Scientist: How does an antibody grip a surface where greasy side chains lie among acids and bases, without burying a charge unpaired? That is the problem at this site on a bacterial 6-carboxy-5,6,7,8-tetrahydropterin synthase.

The target sequence: MYYVKKRLEISASHQLHLSYESKCENLHGHNWIITVYCRAKDLNRDGMVIDFSVIKNVIKEKFDHKNLNDILPFNPTAENMARWICEQIPRCYKVEVQESENNTACYEED

The starting antibody Fv: VH: QVQLVQSGAEVKKPGASVKVSCKAFGYTFTNNYIHWVRQAPGQGLEWVGWINPRSGNKNYAQKFQGRVTMTRDTSISTAYMELSRLRSDDTAVYYCARQGTFYMYGDIWGQGTMVTVSS VL: DIQMTQSPSSVSASVGDRVTIACRASESVYRSINWYQQRPGKAPQLLIYAASKLHSGVPSRFSGSGSGTDFTLTINSLQPEDFATYYCQQTFFVPYTFGGGTKLEIK

Structure prediction before any mutation:
Amino acid sequence: MYYVKKRLEISASHQLHLSYESKCENLHGHNWIITVYCRAKDLNRDGMVIDFSVIKNVIKEKFDHKNLNDILPFNPTAENMARWICEQIPRCYKVEVQESENNTACYEED
Amino acid sequence: QVQLVQSGAEVKKPGASVKVSCKAFGYTFTNNYIHWVRQAPGQGLEWVGWINPRSGNKNYAQKFQGRVTMTRDTSISTAYMELSRLRSDDTAVYYCARQGTFYMYGDIWGQGTMVTVSS
Amino acid sequence: DIQMTQSPSSVSASVGDRVTIACRASESVYRSINWYQQRPGKAPQLLIYAASKLHSGVPSRFSGSGSGTDFTLTINSLQPEDFATYYCQQTFFVPYTFGGGTKLEIK
Repeated sequence: MYYVKKRLEISASHQLHLSYESKCENLHGHNWIITVYCRAKDLNRDGMVIDFSVIKNVIKEKFDHKNLNDILPFNPTAENMARWICEQIPRCYKVEVQESENNTACYEED
Repeated sequence: QVQLVQSGAEVKKPGASVKVSCKAFGYTFTNNYIHWVRQAPGQGLEWVGWINPRSGNKNYAQKFQGRVTMTRDTSISTAYMELSRLRSDDTAVYYCARQGTFYMYGDIWGQGTMVTVSS
Repeated sequence: DIQMTQSPSSVSASVGDRVTIACRASESVYRSINWYQQRPGKAPQLLIYAASKLHSGVPSRFSGSGSGTDFTLTINSLQPEDFATYYCQQTFFVPYTFGGGTKLEIK
């Protein structure tokens, strides 16, 4: 089994809508660190699990320099972003989304 | 049973407005975004926009920006779409659809509301 | 806006046949493609999401494939209830545009 990961950083803003009052309900910006994990038993024609630029382009084109509430129809939590990213990228099995130095969400496919 | 029930058919003159309702049953209304999609007679589907019922945040296709208003009343679990300055090419069936929890797809659709715009 | 082109616009087929419907995006939408079935006089129903994932309760004779700009929906061993119109939809870029539809008719 071959494994690769790609780590990248984006800048995006979001506003959370919670069942309780919180400062997260105000629009605010983050630098987000996203790590994408892909695997394959067999490599493609070019000897790769996946071209790293595919991973970069999905994430940059969707999220970078965006207000996430304008582009996503779900509450833009780190958990929801992690799952969405994982489901867009071929051969992806795990995504980590770090909202801050101490706060990381992870989605992993079984 | 989970369902979306829409208001009845409407006939309008050019220049008027129409407000279509979409009432949710069998689930917590504020948990899922509502999309609006229209279909002109004999034609394909056209995405109009979405609303987050919890916050009231919305996103419209640019084609409808300035003419469409999406609202909701959480006390009666109802979403609304209002289209103003109607034209004959706004004649269509208007659908509401509930978005799936983790993906941008319509998993439950209302029955549709026919809006006819004629002089 | 992303243009979604479906082909063919209609197809005639018999029960038991295998049918493939194509959908092409004007630029890459990665795997952000849904497929819907619409029977006459009814609202659309979701079949496939994320290009290839089968929605709950959808028969396994339906399958989807593709990534980037070129996508297909395949129906193996057509059943009488499969005669309907099929739509692809991209959900990567706002507005979330649909293809023009493919009408599947009984031969």

Colleague: Every structure and outcome here is predicted, not measured. Numbering runs sequentially along each chain, not by an antibody scheme. Each round is compared with the template, the best design so far.

Scientist: Consider heavy-chain Ser55 to Leu and Met104 to Leu, with light-chain Tyr30 to Arg. Do they raise, lower or preserve binding?

Colleague: They lower predicted binding sharply. In the template, heavy-chain Ser55 rests on target His17 and heavy-chain Met104 on target Pro73. Light-chain Tyr30 lies against target Asn57 and Val58 and hydrogen-bonds to Glu61. The variant has no reliable pose, so contacts cannot assign blame.

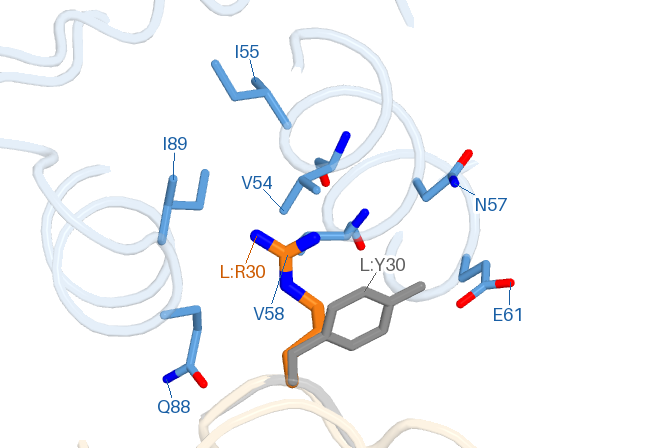
Light-chain Tyr30 to Arg, overlaid on the template's pose, with the old side chain gray, the new orange, and target residues including Asn57, Val58 and Glu61 blue. Dashes in these pictures mark polar contacts in a single prediction; the discussion ignores those that don't recur across predictions.

Scientist: Can heavy-chain Ser55 to Gly with light-chain Phe92 to Met be regarded as beneficial?

Colleague: No, it is predicted to be inconsequential, and the template stays. The glycine only grazes target His17. The methionine loses target Glu61 but still covers Val58, Lys62 and Trp84, keeping the backbone hydrogen bond to Lys62. Another nonpolar side chain apparently serves here.

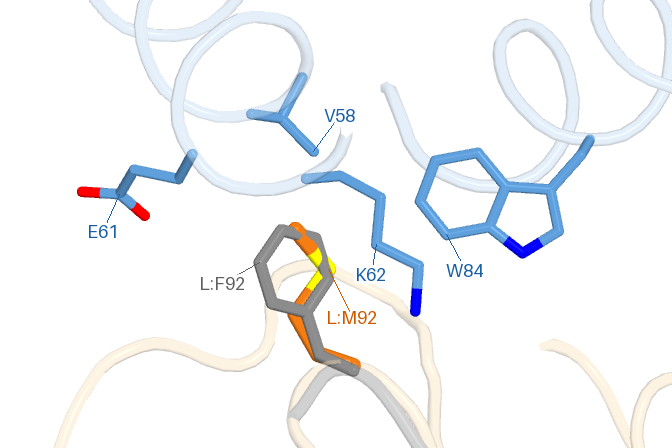
Light-chain Phe92 to Met beside target Val58, Glu61, Lys62 and Trp84.

Scientist: Do light-chain Tyr30 to Lys and Phe93 to Asn make the binder less effective?

Colleague: Yes, far less effective in the prediction, with no dependable pose. The phenylalanine only brushes target Glu61, so I suspect the lost tyrosine. Lysine could pair with that acid but offers no flat ring to target Val58.

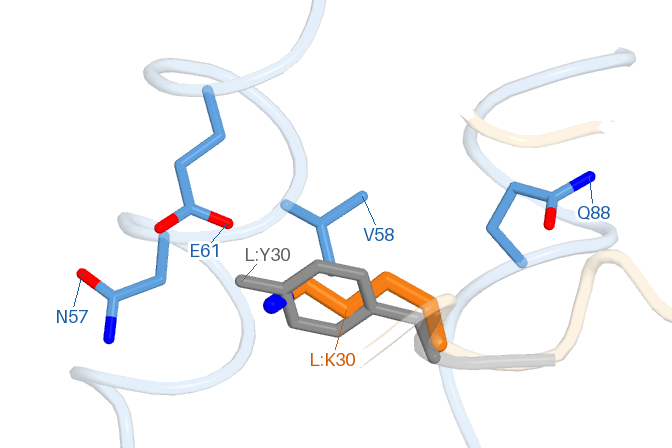
Light-chain Tyr30 to Lys, overlaid on the template's pose, near target Asn57, Val58 and Glu61.

Scientist: What do heavy-chain Trp50 to Leu and Phe102 to Trp do to affinity?

Colleague: They greatly reduce predicted affinity. The template's tryptophan covers target Leu72 and Pro73, and its phenylalanine meets target Arg83. Shrinking one and enlarging the other may spoil the fit, but no trustworthy pose shows how.

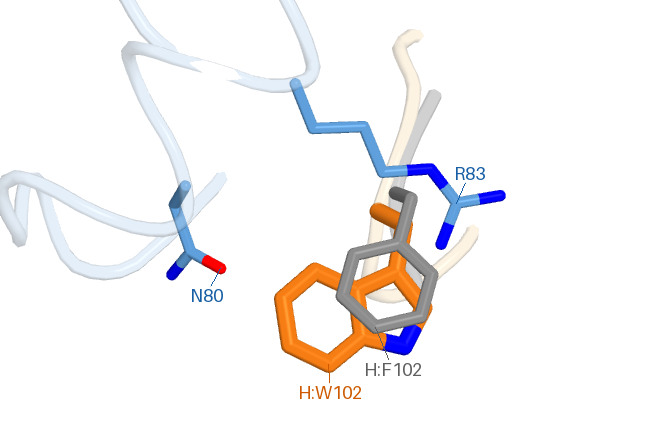
Heavy-chain Phe102 to Trp near target Asn80 and Arg83.

Scientist: Would light-chain Lys53 to Asn and Phe92 to Tyr be expected to raise or lower binding?

Colleague: Lower it, most likely, and by a lot. The lysine hardly reaches target Glu87, whereas the phenylalanine sits among target Val58, Glu61, Lys62 and Trp84. An added hydroxyl may be unwelcome there, though the variant's placement is too uncertain to tell.

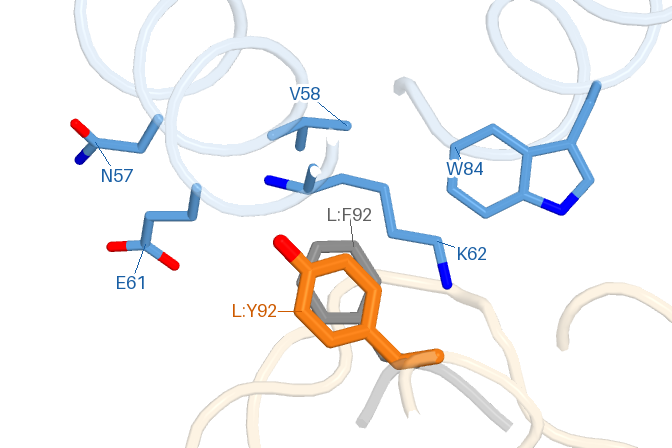
Light-chain Phe92 to Tyr among target Val58, Glu61, Lys62 and Trp84.

Scientist: Choose one label for heavy-chain Tyr33 to Val, Gln99 to Asn and Phe102 to Thr: beneficial, detrimental or neutral.

Colleague: Beneficial, as computed, and all three enter the template. The valine and asparagine keep contact with target Pro73, but the tyrosine's packing and hydrogen bond at target Phe74 disappear. The threonine merely skims target Phe74, Asn80, Arg83 and Trp84. These contacts do not explain the gain; perhaps smaller side chains let the loops settle.

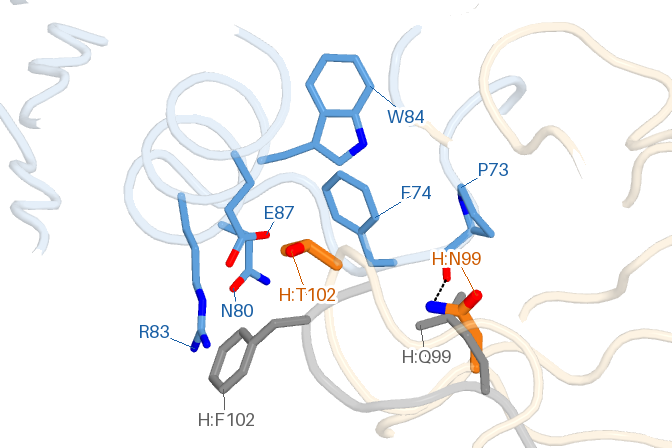
Heavy-chain Phe102 to Thr and Gln99 to Asn near target Pro73, Phe74, Asn80 and Arg83.

Scientist: Consider heavy-chain Trp50 to Tyr and Thr102 to Leu. Is binding raised, lowered or preserved?

Colleague: Lowered, in the prediction. The leucine packs against target Phe74, Asn80 and Arg83, but the tryptophan's hold on target Asp70 and Leu72 fades to glancing touches. Losing the broad indole may outweigh the new packing.

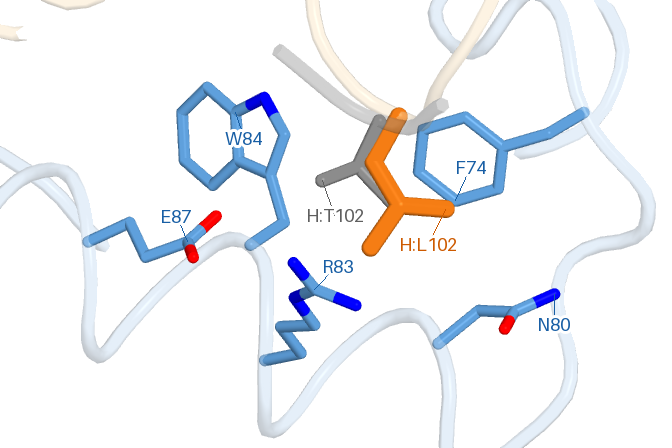
Heavy-chain Thr102 to Leu beside target Phe74, Asn80 and Arg83.

Scientist: Can heavy-chain Tyr103 to Arg with light-chain Arg31 to Gln be called beneficial?

Colleague: Yes, it is predicted to be, and both are kept. The new arginine trades the tyrosine's hydrogen bond to target Arg83 for a salt bridge with Glu87, which may offset lying near Arg83's positive charge. The glutamine retains a hydrogen bond to target Glu87's backbone and adds a backbone-to-backbone one with Gln88. Heavy-chain Thr102 also gains a backbone hydrogen bond to target Arg83.

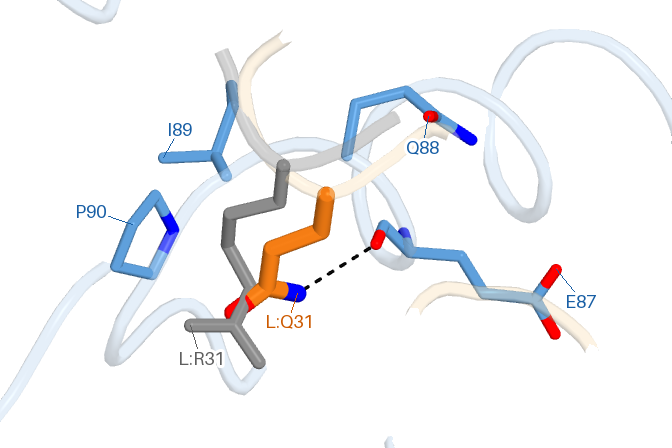
Light-chain Arg31 to Gln beside target Glu87, Gln88, Ile89 and Pro90.

Scientist: Do light-chain Gln31 to Thr, Lys53 to Tyr and Phe92 to Asp render it less effective?

Colleague: Yes, much less effective as modelled, and no convincing pose emerges. The substitutions endanger the glutamine's hydrogen bonds, remove the lysine's salt bridge with target Glu109, and put an acid where a ring meets target Val58, Glu61 and Trp84. Any could hurt.

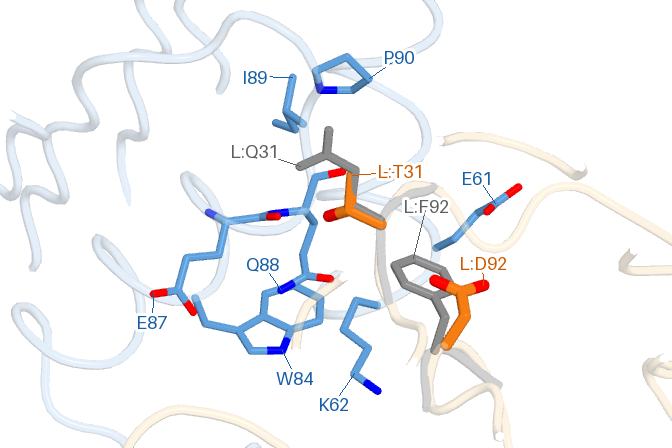
Light-chain Phe92 to Asp and Gln31 to Thr, overlaid on the template's pose, near target Glu61, Trp84 and Gln88.

Scientist: What happens to affinity with heavy-chain Asn57 to Asp and light-chain Tyr30 to Gln?

Colleague: Predicted affinity falls steeply. The heavy-chain position is marginal before and after. The glutamine keeps target Val58 but loses Val54, Asn57 and the hydrogen bond to Glu61. Every replacement of this tyrosine so far accompanies a large loss, though none comes alone.

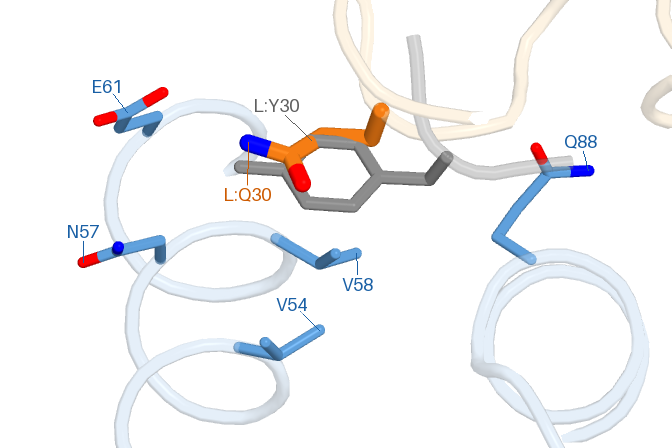
Light-chain Tyr30 to Gln beside target Val54, Asn57, Val58 and Glu61.

Scientist: Relative to the template, should heavy-chain Arg54 to Thr and light-chain Ser32 to Met raise or lower binding?

Colleague: They are expected to lower it greatly. The threonine still meets target His17. The methionine packs against target Trp84 and Gln88 but forfeits the serine's hydrogen bond to Gln88, while heavy-chain Thr102 loses target Asn80 and Arg83. The added bulk may displace the neighbouring loop.

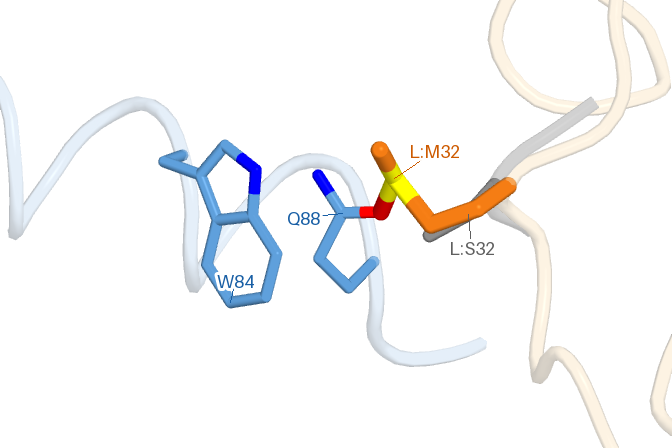
Light-chain Ser32 to Met beside target Trp84 and Gln88.

Scientist: Which label fits heavy-chain Gly100 to Ile and Met104 to Phe, with light-chain Gln31 to Lys: beneficial, detrimental or neutral?

Colleague: Detrimental, by prediction. The isoleucine, like the glycine, finds no steady partner. The phenylalanine keeps target Pro73 and Trp84 but loses Phe74, and the lysine drops the hydrogen bond to target Glu87's backbone. Either loss could contribute.

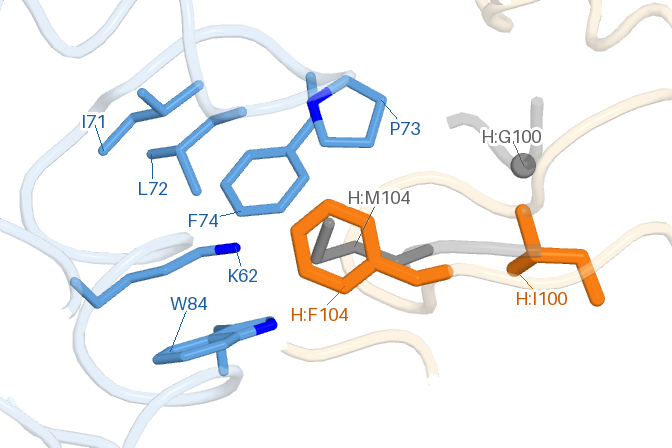
Heavy-chain Met104 to Phe and Gly100 to Ile near target Pro73, Phe74 and Trp84.

Scientist: Consider heavy-chain Met104 to Ile and light-chain Lys53 to Arg. Do they raise, lower or preserve binding?

Colleague: They raise predicted binding and join the template. The isoleucine keeps the methionine's contacts with target Pro73, Phe74 and Trp84. Where lysine forms a salt bridge only with target Glu109, arginine's broader charged group also pairs with Glu87. That plausibly helps, though neither substitution is isolated.

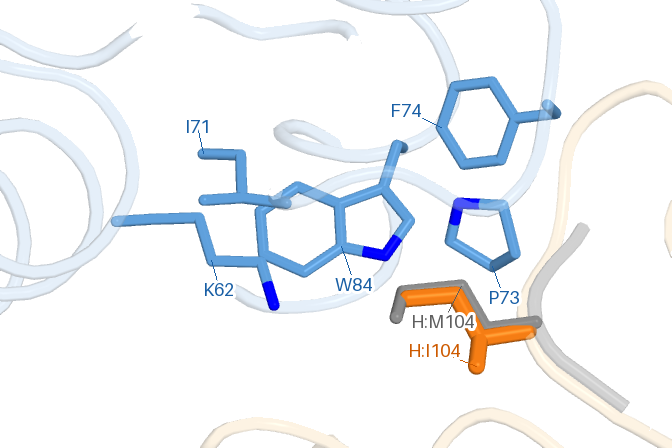
Heavy-chain Met104 to Ile beside target Pro73, Phe74 and Trp84.

Scientist: Are heavy-chain Gly100 to Ser and light-chain Tyr96 to Phe beneficial for engaging the target?

Colleague: Yes, as modelled, and both carry forward. The serine, like the glycine, only grazes target Pro73 and Phe74. The phenylalanine settles onto target Pro73, which the tyrosine just brushes, and heavy-chain Trp50 gains target Ile71. Dropping the hydroxyl may allow closer nonpolar packing.

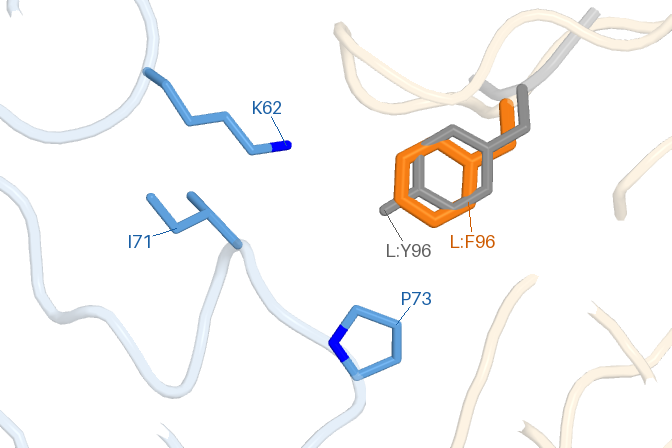
Light-chain Tyr96 to Phe near target Lys62, Ile71 and Pro73.

Scientist: Do heavy-chain Thr102 to Leu and Arg103 to Leu make it less effective?

Colleague: Yes, predicted binding is far weaker. The first leucine extends from target Asn80 to Phe74, Arg83 and Trp84. The second meets target Trp84 and Glu87 but cannot form the salt bridge. Heavy-chain His35 and Asn99 also lose their packing against target Pro73. Extra grease seems poor compensation.

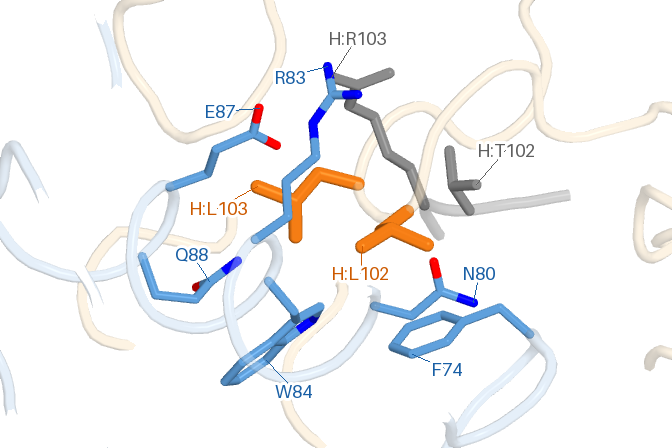
Heavy-chain Thr102 to Leu and Arg103 to Leu near target Asn80, Arg83, Trp84 and Glu87.

Scientist: Which design is best overall?

Colleague: The one with heavy-chain Val33, Asn99, Ser100, Thr102, Arg103 and Ile104, and light-chain Gln31, Arg53 and Phe96. It is predicted to be far better than the start, with a confidently modelled interface.

Its sequence: VH: QVQLVQSGAEVKKPGASVKVSCKAFGYTFTNNVIHWVRQAPGQGLEWVGWINPRSGNKNYAQKFQGRVTMTRDTSISTAYMELSRLRSDDTAVYYCARNSTTRIYGDIWGQGTMVTVSS VL: DIQMTQSPSSVSASVGDRVTIACRASESVYQSINWYQQRPGKAPQLLIYAASRLHSGVPSRFSGSGSGTDFTLTINSLQPEDFATYYCQQTFFVPFTFGGGTKLEIK

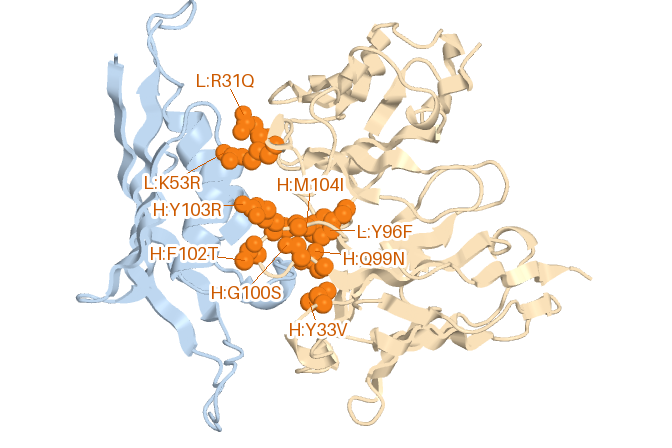
The final complex, with the target pale blue, the binder pale orange and the side chains that differ from the start as orange spheres.

Scientist: What does this target want from a binder?

Colleague: The predictions favor snug, mostly nonpolar packing around target Pro73, from heavy-chain Val33, His35, Trp50 and Ile104 and light-chain Phe96, with heavy-chain Asn99 hydrogen-bonding to the proline's backbone. Along target Val58 and Glu61, they favor light-chain Tyr30 and a nonpolar Phe or Met at light-chain 92. Arginines at heavy-chain 103 and light-chain 53 suit the acidic patch of target Glu87 and Glu109, while light-chain Gln31 and Ser32 hydrogen-bond to target Gln88.

The substitutions come in groups, so individual preferences remain inferences. Still, the predictions argue against replacing light-chain Tyr30 or heavy-chain Trp50, adding polarity at light-chain 92, or putting large hydrophobic side chains at light-chain 32 or heavy-chain 102, even when they touch more of the target.